The target is an ester cyclase from Bacteroidota, or possibly one domain of it: MAQHPASATAPTDLPAPVSAELAGTVSSVKSPKEIVKDFLSQVRSGLYPEKAGAYMADTVLAHQINSENPVTVRRTPANYTAHVREFLTLFGRFEFEITELLAEDDKVYARWIQKGIHQSAIDNYEPTGLPLIEFTSAVYRVEKEKIVEYWIQSDRQGMDEQLKKNAVLASGK

The starting nanobody, numbered sequentially along its chain, is: QVQLVESGGGLVQAGGSLRLSCAASGSILAYLEMGWYRQAPGKQRELVAAITSDGTTDYADSVKGRFTLSRDNAKNTVYLQMNSLKPEDTAVYYCNVQGYYSYWGQGTQVTVSS

Structure prediction before any mutation:
Amino acid sequence: MAQHPASATAPTDLPAPVSAELAGTVSSVKSPKEIVKDFLSQVRSGLYPEKAGAYMADTVLAHQINSENPVTVRRTPANYTAHVREFLTLFGRFEFEITELLAEDDKVYARWIQKGIHQSAIDNYEPTGLPLIEFTSAVYRVEKEKIVEYWIQSDRQGMDEQLKKNAVLASGK
Amino acid sequence: QVQLVESGGGLVQAGGSLRLSCAASGSILAYLEMGWYRQAPGKQRELVAAITSDGTTDYADSVKGRFTLSRDNAKNTVYLQMNSLKPEDTAVYYCNVQGYYSYWGQGTQVTVSS
């Protein structure tokens, strides 16, 4: 039989109330906007790719809204982590800036700029070490504090033109 | 520079097995998700199976338990073992690599006769 420690201190100076515990347990529910902001700044930014599961559902529908070849990619936290690490390989430690973040109900529009260097081969383009800048926008849908679906479009023509221009510059030596 | 070469398709009776291979070339593929999609006549291309560089797999519900995807990172090759094949598995099977761009093979026909 474990003995209670005898703290005989009289009450009107009451023992610590449960309120400290309640303050520690009360809501940190994040809005859809906060979920997407944290996801982009912590995971998509390349800082902590391994934290994808904190923000993504087990299966996420990633709609690539390219009119010439629309496709829905099935993302999981694990394959998204790998996807971000691929970007780190291709572009190095890139700069990442959210330039717009707007929310309505369960959907969040985000736009960002990624600035890196051409560090590994992209399609037919050998690495040049020259800057590459990507503009991307997406709409994320959030359920129960997790991303479940998104529609994403990057400025792929702009990237292709940069790759072509850089290849010419690199070969002009 | 990225080239995907599929092999292993063909004609097989229902209940049979086939093993598809996709060898990828190029300097970027060891760390990318690779997998298989399929397209039957008149249908949209659908995911069959995908695998990350660290071995995490994702399977379409229609193939779970029958198909197994594996990866040899040293050879940049994925394998799709297809068992207990059904006529509904008849399709052109496309190798896919998801990088900055999406890369696709030319496809290999799988035909399952009843």
């Amino acid at each position: 039989m474990a003995q209670h420690p005898a703290s005989a201190t009289a009450p009107t100076d009451l023992p610590a109330p449960v309120s400290a515990e309640l303050a520690g347990t009360v809501s940190s529910v994040k809005s859809p906007k906060e979920i997407v902001k944290d996801f982009l700044s912590q995971v998509r930014s390349g800082l902590y790719p391994e934290k994808a599961g904190a923000y993504m559902a087990d299966t996420v529908l990633a709609h690539q809204i390219n009119s010439e070849n629309p496709v829905t990619v099935r993302r999981t936290p694990a394959n998204y982590t790998a996807h971000v690490r691929e970007f780190l390989t291709l572009f190095g430690r890139f700069e990442f800036e959210i330039t717009e973040l707007l929310a309505e109900d369960d959907k969040v529009y985000a736009r960002w700029i990624q600035k890196g260097i051409h560090q590994s081969a992209i399609d037919n383009y050998e690495p040049t070490g020259l800057p590459l800048i990507e503009f991307t926008s997406a709409v994320y849908r959030v359920e129960k504090e997790k991303i479940v679906e998104y529609w994403i479009q990057s400025d792929r023509q702009g990237m292709d033109e940069q790759l072509k221009k850089n290849a010419v510059l690199a070969s002009g030596k | 520079q990225v080239q995907l070469v599929e092999s292993g398709g063909g004609l097989v009776q229902a209940g049979g097995s086939l093993r598809l291979s996709c060898a990828a070339s190029g300097s970027i593929l060891a760390y990318l998700e690779m997998g298989w999609y399929r397209q039957a006549p008149g249908k949209q291309r659908e995911l069959v199976a995908a695998i990350t560089s660290d071995g995490t797999t994702d399977y379409a519900d229609s193939v779970k338990g029958r198909f197994t995807l594996s990866r040899d990172n040293a050879k940049n090759t994925v394998y799709l073992q297809m068992n207990s094949l059904k006529p509904e598995d008849t399709a052109v099977y496309y190798c896919n690599v998801q990088g900055y761009y999406s890369y696709w093979g030319q496809g290999t026909q799988v035909t399952v006769s009843s």

Every structure and binding verdict here is a prediction from a modelled interface, not a measurement.

## Step 1: D58L and Y59W

Against the starting design, the predicted outcome for D58L with Y59W in CDR2 is a gain. The binder's Asp58 had a salt bridge with target Arg74, whereas Leu58 only grazes Arg74, Thr76 and Asn79. Trp59 keeps the backbone hydrogen bond to Arg74, and the binder's Trp104 newly meets target Asn69. The salt bridge appears dispensable, and both mutations enter the current lead.

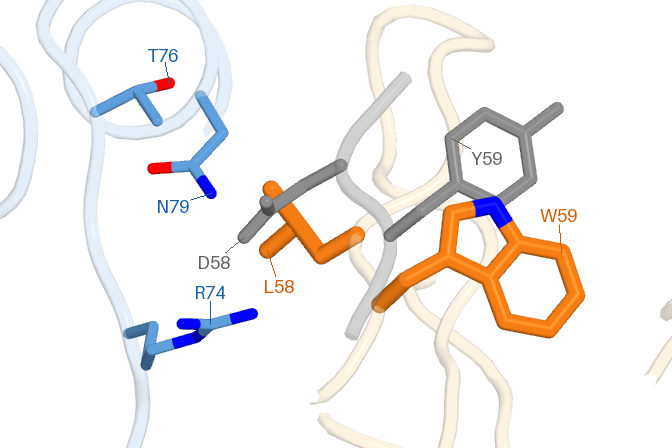
D58L and Y59W near target Arg74, Thr76 and Asn79, with old side chains gray, new ones orange and target residues blue. The close-ups each come from a single predicted structure, whose polar contacts are dashed; a bond that most other predictions lack is treated as absent in the text.

## Step 2: Y100L

Owing to Y100L in CDR3, the modelled complex weakens sharply. Tyr100 sits among target Phe87, Leu90, Phe91, Ile122 and Met159 and hydrogen-bonds to Glu134. With leucine, no reliable pose emerges. This greasy pocket with a polar anchor probably suits a ring tipped with a hydroxyl.

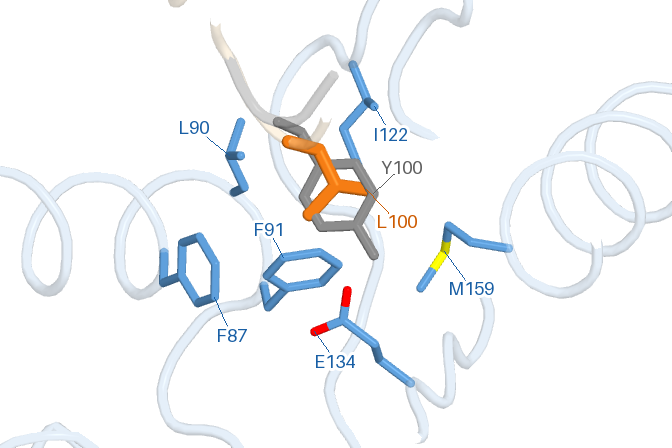
Y100L with target Phe87, Leu90, Phe91, Ile122, Glu134 and Met159.

## Step 3: S53I and L58N

As I read the prediction, S53I with L58N is a large loss for binding. In CDR2, Ser53 only brushes target Ala82, and Leu58 lies loosely by Arg74, Thr76 and Asn79. The variant's placement is uncertain, and such light contacts do not explain the drop.

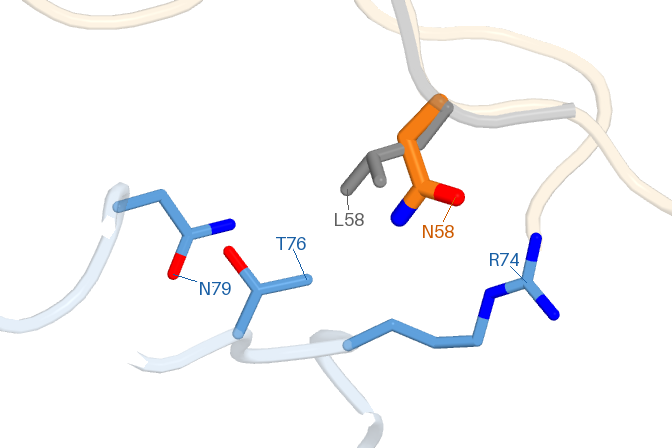
L58N, laid onto the earlier pose, near target Arg74, Thr76 and Asn79.

## Step 4: Q98L and Y103H

The variant with Q98L and Y103H is predicted to bind far more weakly than the current lead. In CDR3, Gln98 skims target Val73 and Glu86, while Tyr103 rests against Asp123 and hydrogen-bonds to it. The variant finds no dependable pose, and either change could be responsible.

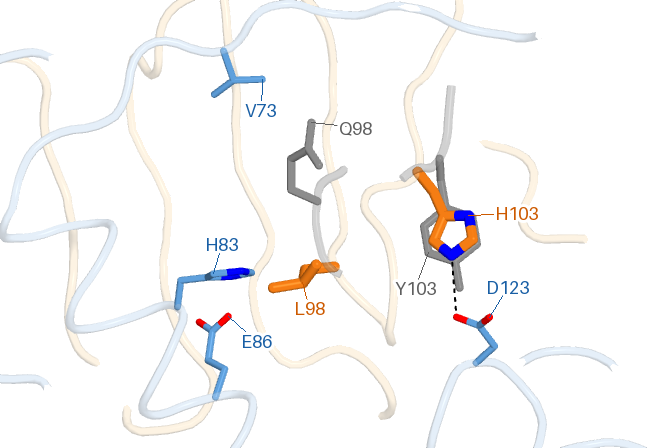
Q98L and Y103H with target Val73, His83, Glu86 and Asp123.

## Step 5: Y101W

Relative to the current lead, the computed outcome for Y101W is a heavy loss. CDR3's Tyr101 lies against target Ile122, Asp123, Arg156 and Leu163 and hydrogen-bonds to the Asp160 backbone. Tryptophan leaves the pose unresolved, perhaps because it cannot reproduce tyrosine's shape and hydroxyl.

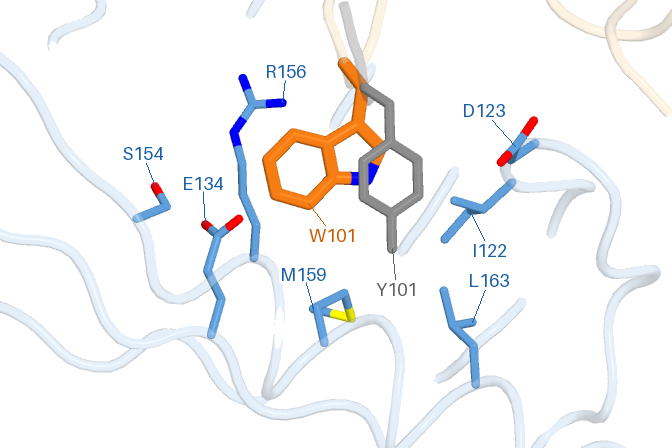
Y101W among target Ile122, Asp123, Arg156 and Leu163.

## Step 6: D54F and Y103W

With D54F and Y103W, the predicted complex weakens greatly. CDR2's Asp54 hardly reaches target Ala78, while Tyr103 holds Asp123. Both replacements add bulk, but without a trustworthy pose we cannot tell which matters.

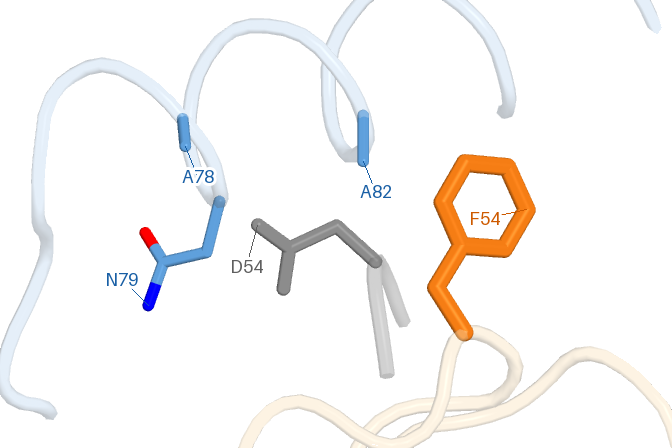
D54F, laid onto the earlier pose, near target Ala78, Asn79 and Ala82.

## Step 7: Y103N

I read Y103N as a large loss for predicted binding. Tyrosine both leans on target Asp123 and hydrogen-bonds to it, while the shorter asparagine makes only glancing contact. In this setting, it seems to fall short of its partner.

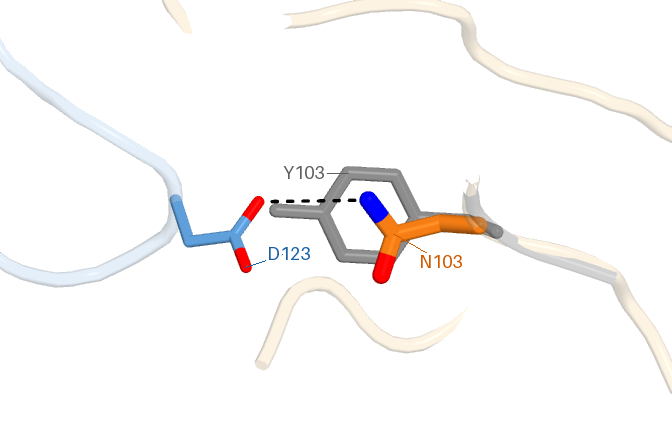
Y103N beside target Asp123.

## Step 8: S102L

The S102L variant's predicted binding is stronger than the current lead's. CDR3's Ser102 had no steady contact, but leucine settles against target Gln64 and Val73, plausibly burying unused strand surface.

Elsewhere, the binder's Glu33 and Gln98 gain hydrogen bonds to target Asn79 and Arg75 respectively, and its Gln44 meets Pro70. Its Tyr101 loses contact with Asp123, Tyr103 loses its hydrogen bond there, and Trp104 leaves Asn69. S102L is carried forward.

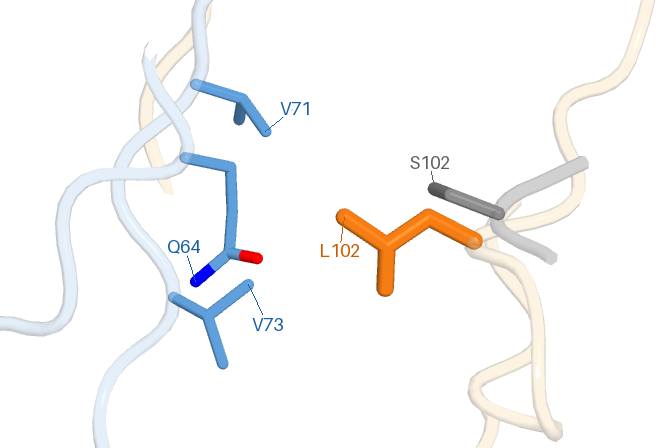
S102L with target Gln64, Val71 and Val73.

## Step 9: G99R and Y100L

Beside the current lead, the modelled outcome for G99R with Y100L is a large loss. Where CDR3's Gly99 scarcely met target Glu86, arginine forms a salt bridge and also hydrogen-bonds to the Ala121 backbone. Leu100, however, keeps only target Leu90, Phe91 and Ile122, giving up Phe87, Met159 and Glu134. Given step 2, losing tyrosine is the likelier cause.

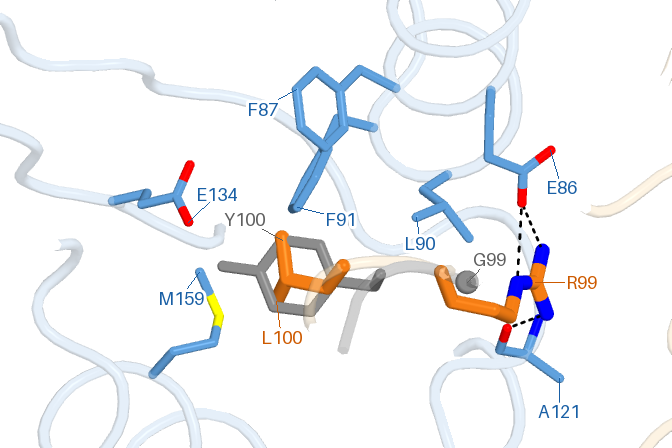
G99R and Y100L with target Glu86, Phe87, Leu90, Phe91, Ala121, Glu134 and Met159.

## Step 10: Y103F

Owing to Y103F, the computed complex weakens markedly. Phenylalanine rests on target Asp123 as tyrosine did, though the binder's Gln44 loses Pro70. Tyr103 has no hydrogen bond to Asp123 in this lead, so the contacts leave the size of the loss unexplained.

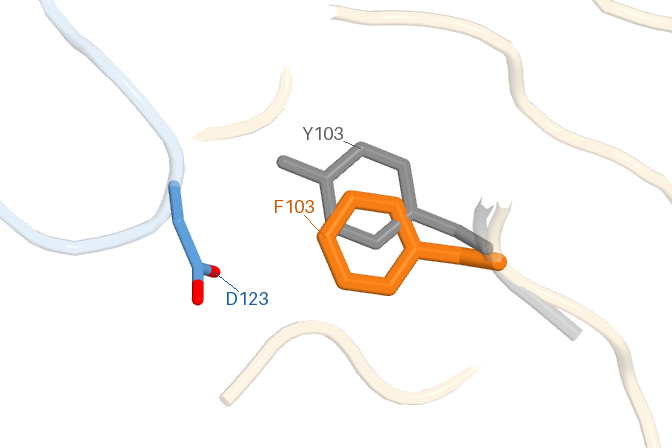
Y103F beside target Asp123.

## Step 11: Y100L and Y103N

To my eye, Y100L with Y103N is a major loss for predicted binding. Leu100 reaches target Phe91, Ile122 and Met159 but misses Phe87, Leu90 and Glu134, and Asn103 only grazes Asp123. New polar contacts, including a salt bridge from the binder's Glu33 to target Arg75, apparently cannot compensate.

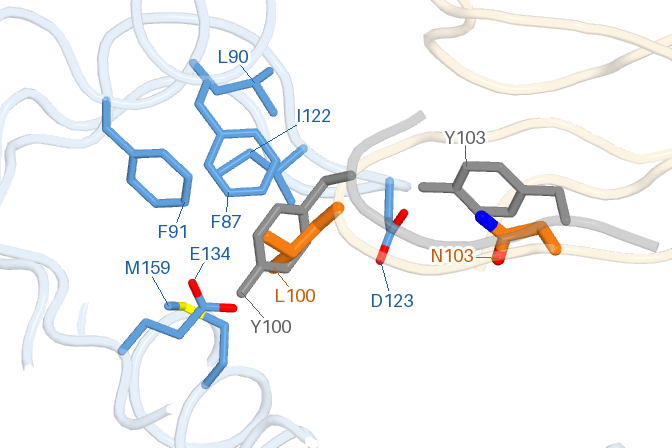
Y100L and Y103N with target Phe87, Leu90, Phe91, Ile122, Asp123, Glu134 and Met159.

## Step 12: G99R and Y103N

The variant carrying G99R and Y103N is expected to bind more strongly than the current lead. Unlike glycine, Arg99 lies along target Glu86 and Leu90, forms a salt bridge with Glu86, and hydrogen-bonds to Ser120 and the Ala121 backbone. Asn103 trades the ring's contact with Asp123 for a hydrogen bond. The binder's Tyr100 loses Leu90 but otherwise keeps its pocket.

Both mutations are carried forward. Each appeared earlier in losing variants, so context seems to matter, and neither can take sole credit.

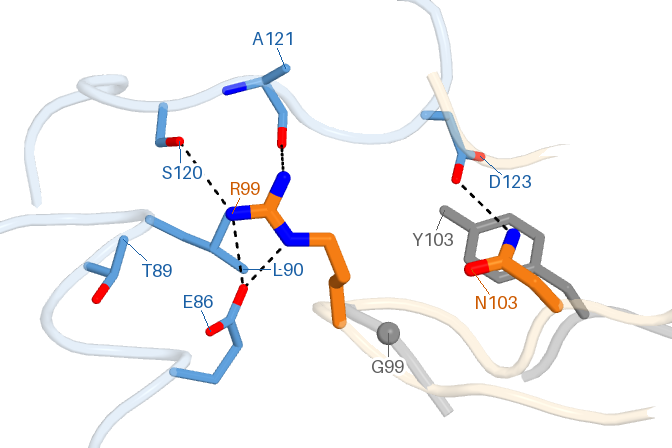
G99R and Y103N with target Glu86, Leu90, Ser120, Ala121 and Asp123.

## Step 13: Y31K and Y101I

Set against the current lead, the predicted outcome for Y31K with Y101I is a steep loss. CDR1's Tyr31 only skims target Glu86, whereas Tyr101 covers Ile122, Asp123 and Arg156. No convincing pose forms. Step 5 makes the loss of Tyr101 a suspect, without isolating it here.

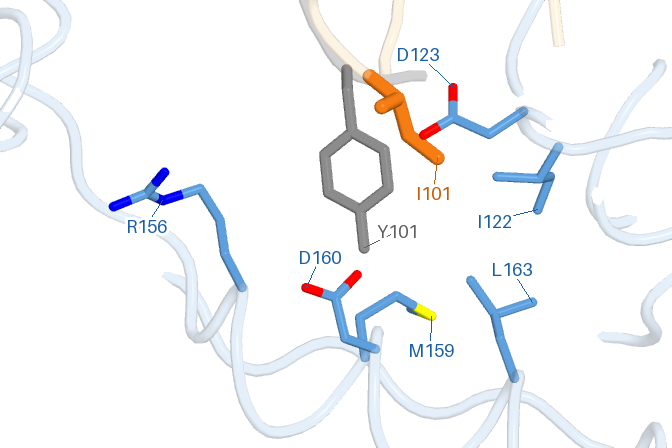
Y101I, laid onto the earlier pose, near target Ile122, Asp123 and Arg156.

## Step 14: E33D and Y100F

With E33D and Y100F, the modelled complex weakens drastically, and its pose is uncertain. Aspartate shortens the CDR1 side chain that hydrogen-bonds to target Asn79, and phenylalanine lacks the hydroxyl that engages Glu134. Either lost anchor could account for this.

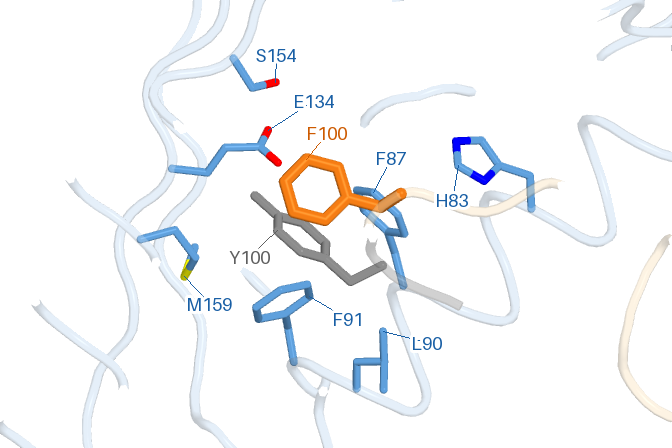
Y100F, laid onto the earlier pose, among target Phe87, Phe91, Glu134 and Met159.

## Step 15: L58M and Y100H

I take L58M with Y100H to be a large loss for computed binding. Leu58 now rests on target Thr76, and Tyr100 fills its pocket. The variant cannot be placed reliably. Smaller, more polar histidine may suit the pocket poorly, though methionine could contribute too.

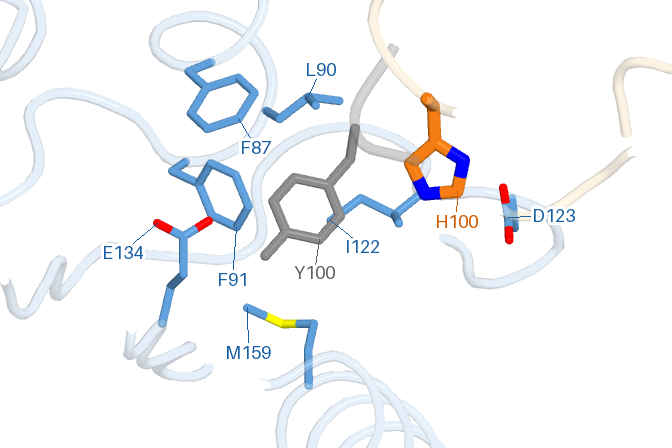
Y100H, laid onto the earlier pose, among target Phe87, Phe91, Ile122, Glu134 and Met159.

## Step 16: L32W and Y100W

For the L32W and Y100W variant, predicted binding is far weaker than the current lead's. CDR1's Leu32 lies against target Glu86, and Tyr100 reaches Glu134. The tryptophans yield no credible pose, possibly through crowding, although their effects cannot be separated.

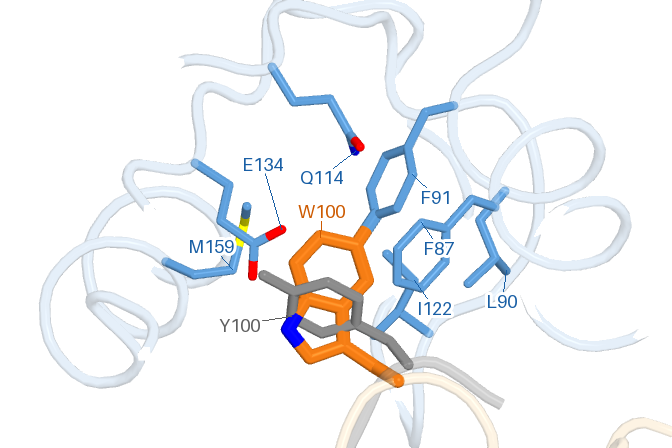
Y100W among target Phe87, Phe91, Ile122, Glu134 and Met159.

## Step 17: R99K and Y101M

Compared with the current lead, the computed outcome for R99K with Y101M is a severe loss. The pose shifts: Lys99 abandons arginine's partners, meets target Phe87 and pairs with Glu134, but sits near the like-charged target Arg44. Met101 loses Ile122 and only brushes Asp123 and Arg156. Positive charge alone may not replace arginine's hydrogen bonding, though the lost ring confounds that reading.

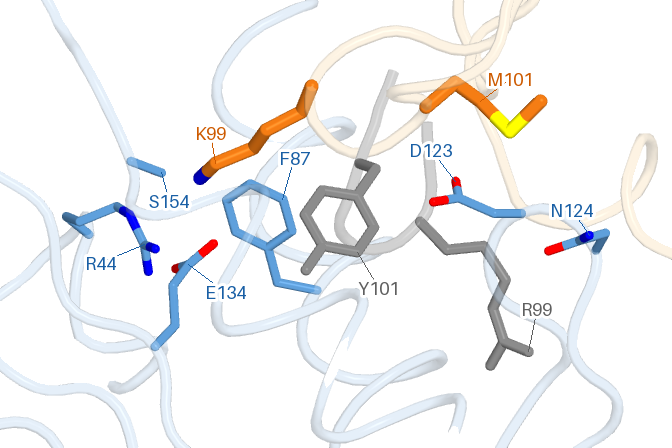
R99K and Y101M, with the old binder laid onto the new pose, near target Arg44, Phe87, Asp123 and Glu134.

## Step 18: W59Y and R99N

With W59Y and R99N, the predicted complex weakens greatly. Tyr59 loses the backbone hydrogen bond to target Arg74. Asn99 bonds to the Ala121 and Asp123 backbones but gives up Glu86, Leu90 and Ser120, and the binder's Glu33 loses Asn79. A short, neutral side chain probably cannot span arginine's site, though W59Y may share the blame.

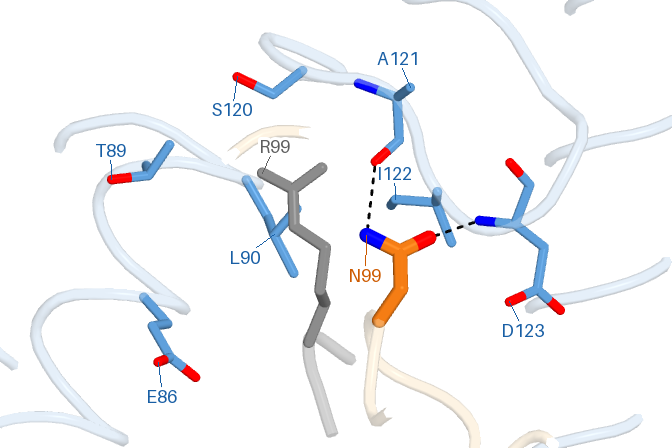
R99N with target Glu86, Leu90, Ser120, Ala121 and Asp123.

## What this target wants

The best design comes from step 12 and carries D58L, Y59W, G99R, S102L and Y103N. It has a confidently modelled interface and is predicted to bind far better than the start.

Its sequence is: QVQLVESGGGLVQAGGSLRLSCAASGSILAYLEMGWYRQAPGKQRELVAAITSDGTTLWADSVKGRFTLSRDNAKNTVYLQMNSLKPEDTAVYYCNVQRYYLNWGQGTQVTVSS

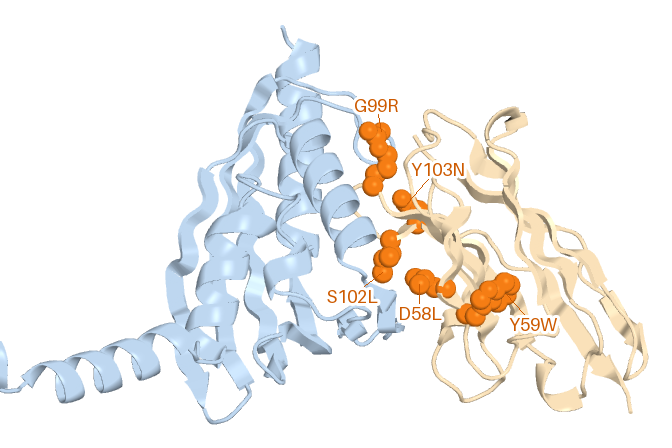
The final complex, with the target pale blue, the binder pale orange and side chains that differ from the start as orange spheres.

The predictions favor an interface carried by CDR3. They prefer tyrosine at binder position 100, filling the target's hydrophobic pocket and bonding to Glu134, and tyrosine at 101, against Ile122, Asp123 and Arg156. They also favor leucine at 102 for Gln64 and Val73, and arginine at 99, linking Glu86 to Ser120 and Ala121, paired with asparagine at 103 for Asp123.

Around this core, the favored binder keeps Glu33 bonded to target Asn79, Leu58 on Thr76, and Trp59 with its backbone bonded to Arg74, though none was tested alone. The predictions argue against replacing Tyr100 or Tyr101, even with another aromatic, against changing position 103 by itself, and against adding polar contacts at the pocket's expense.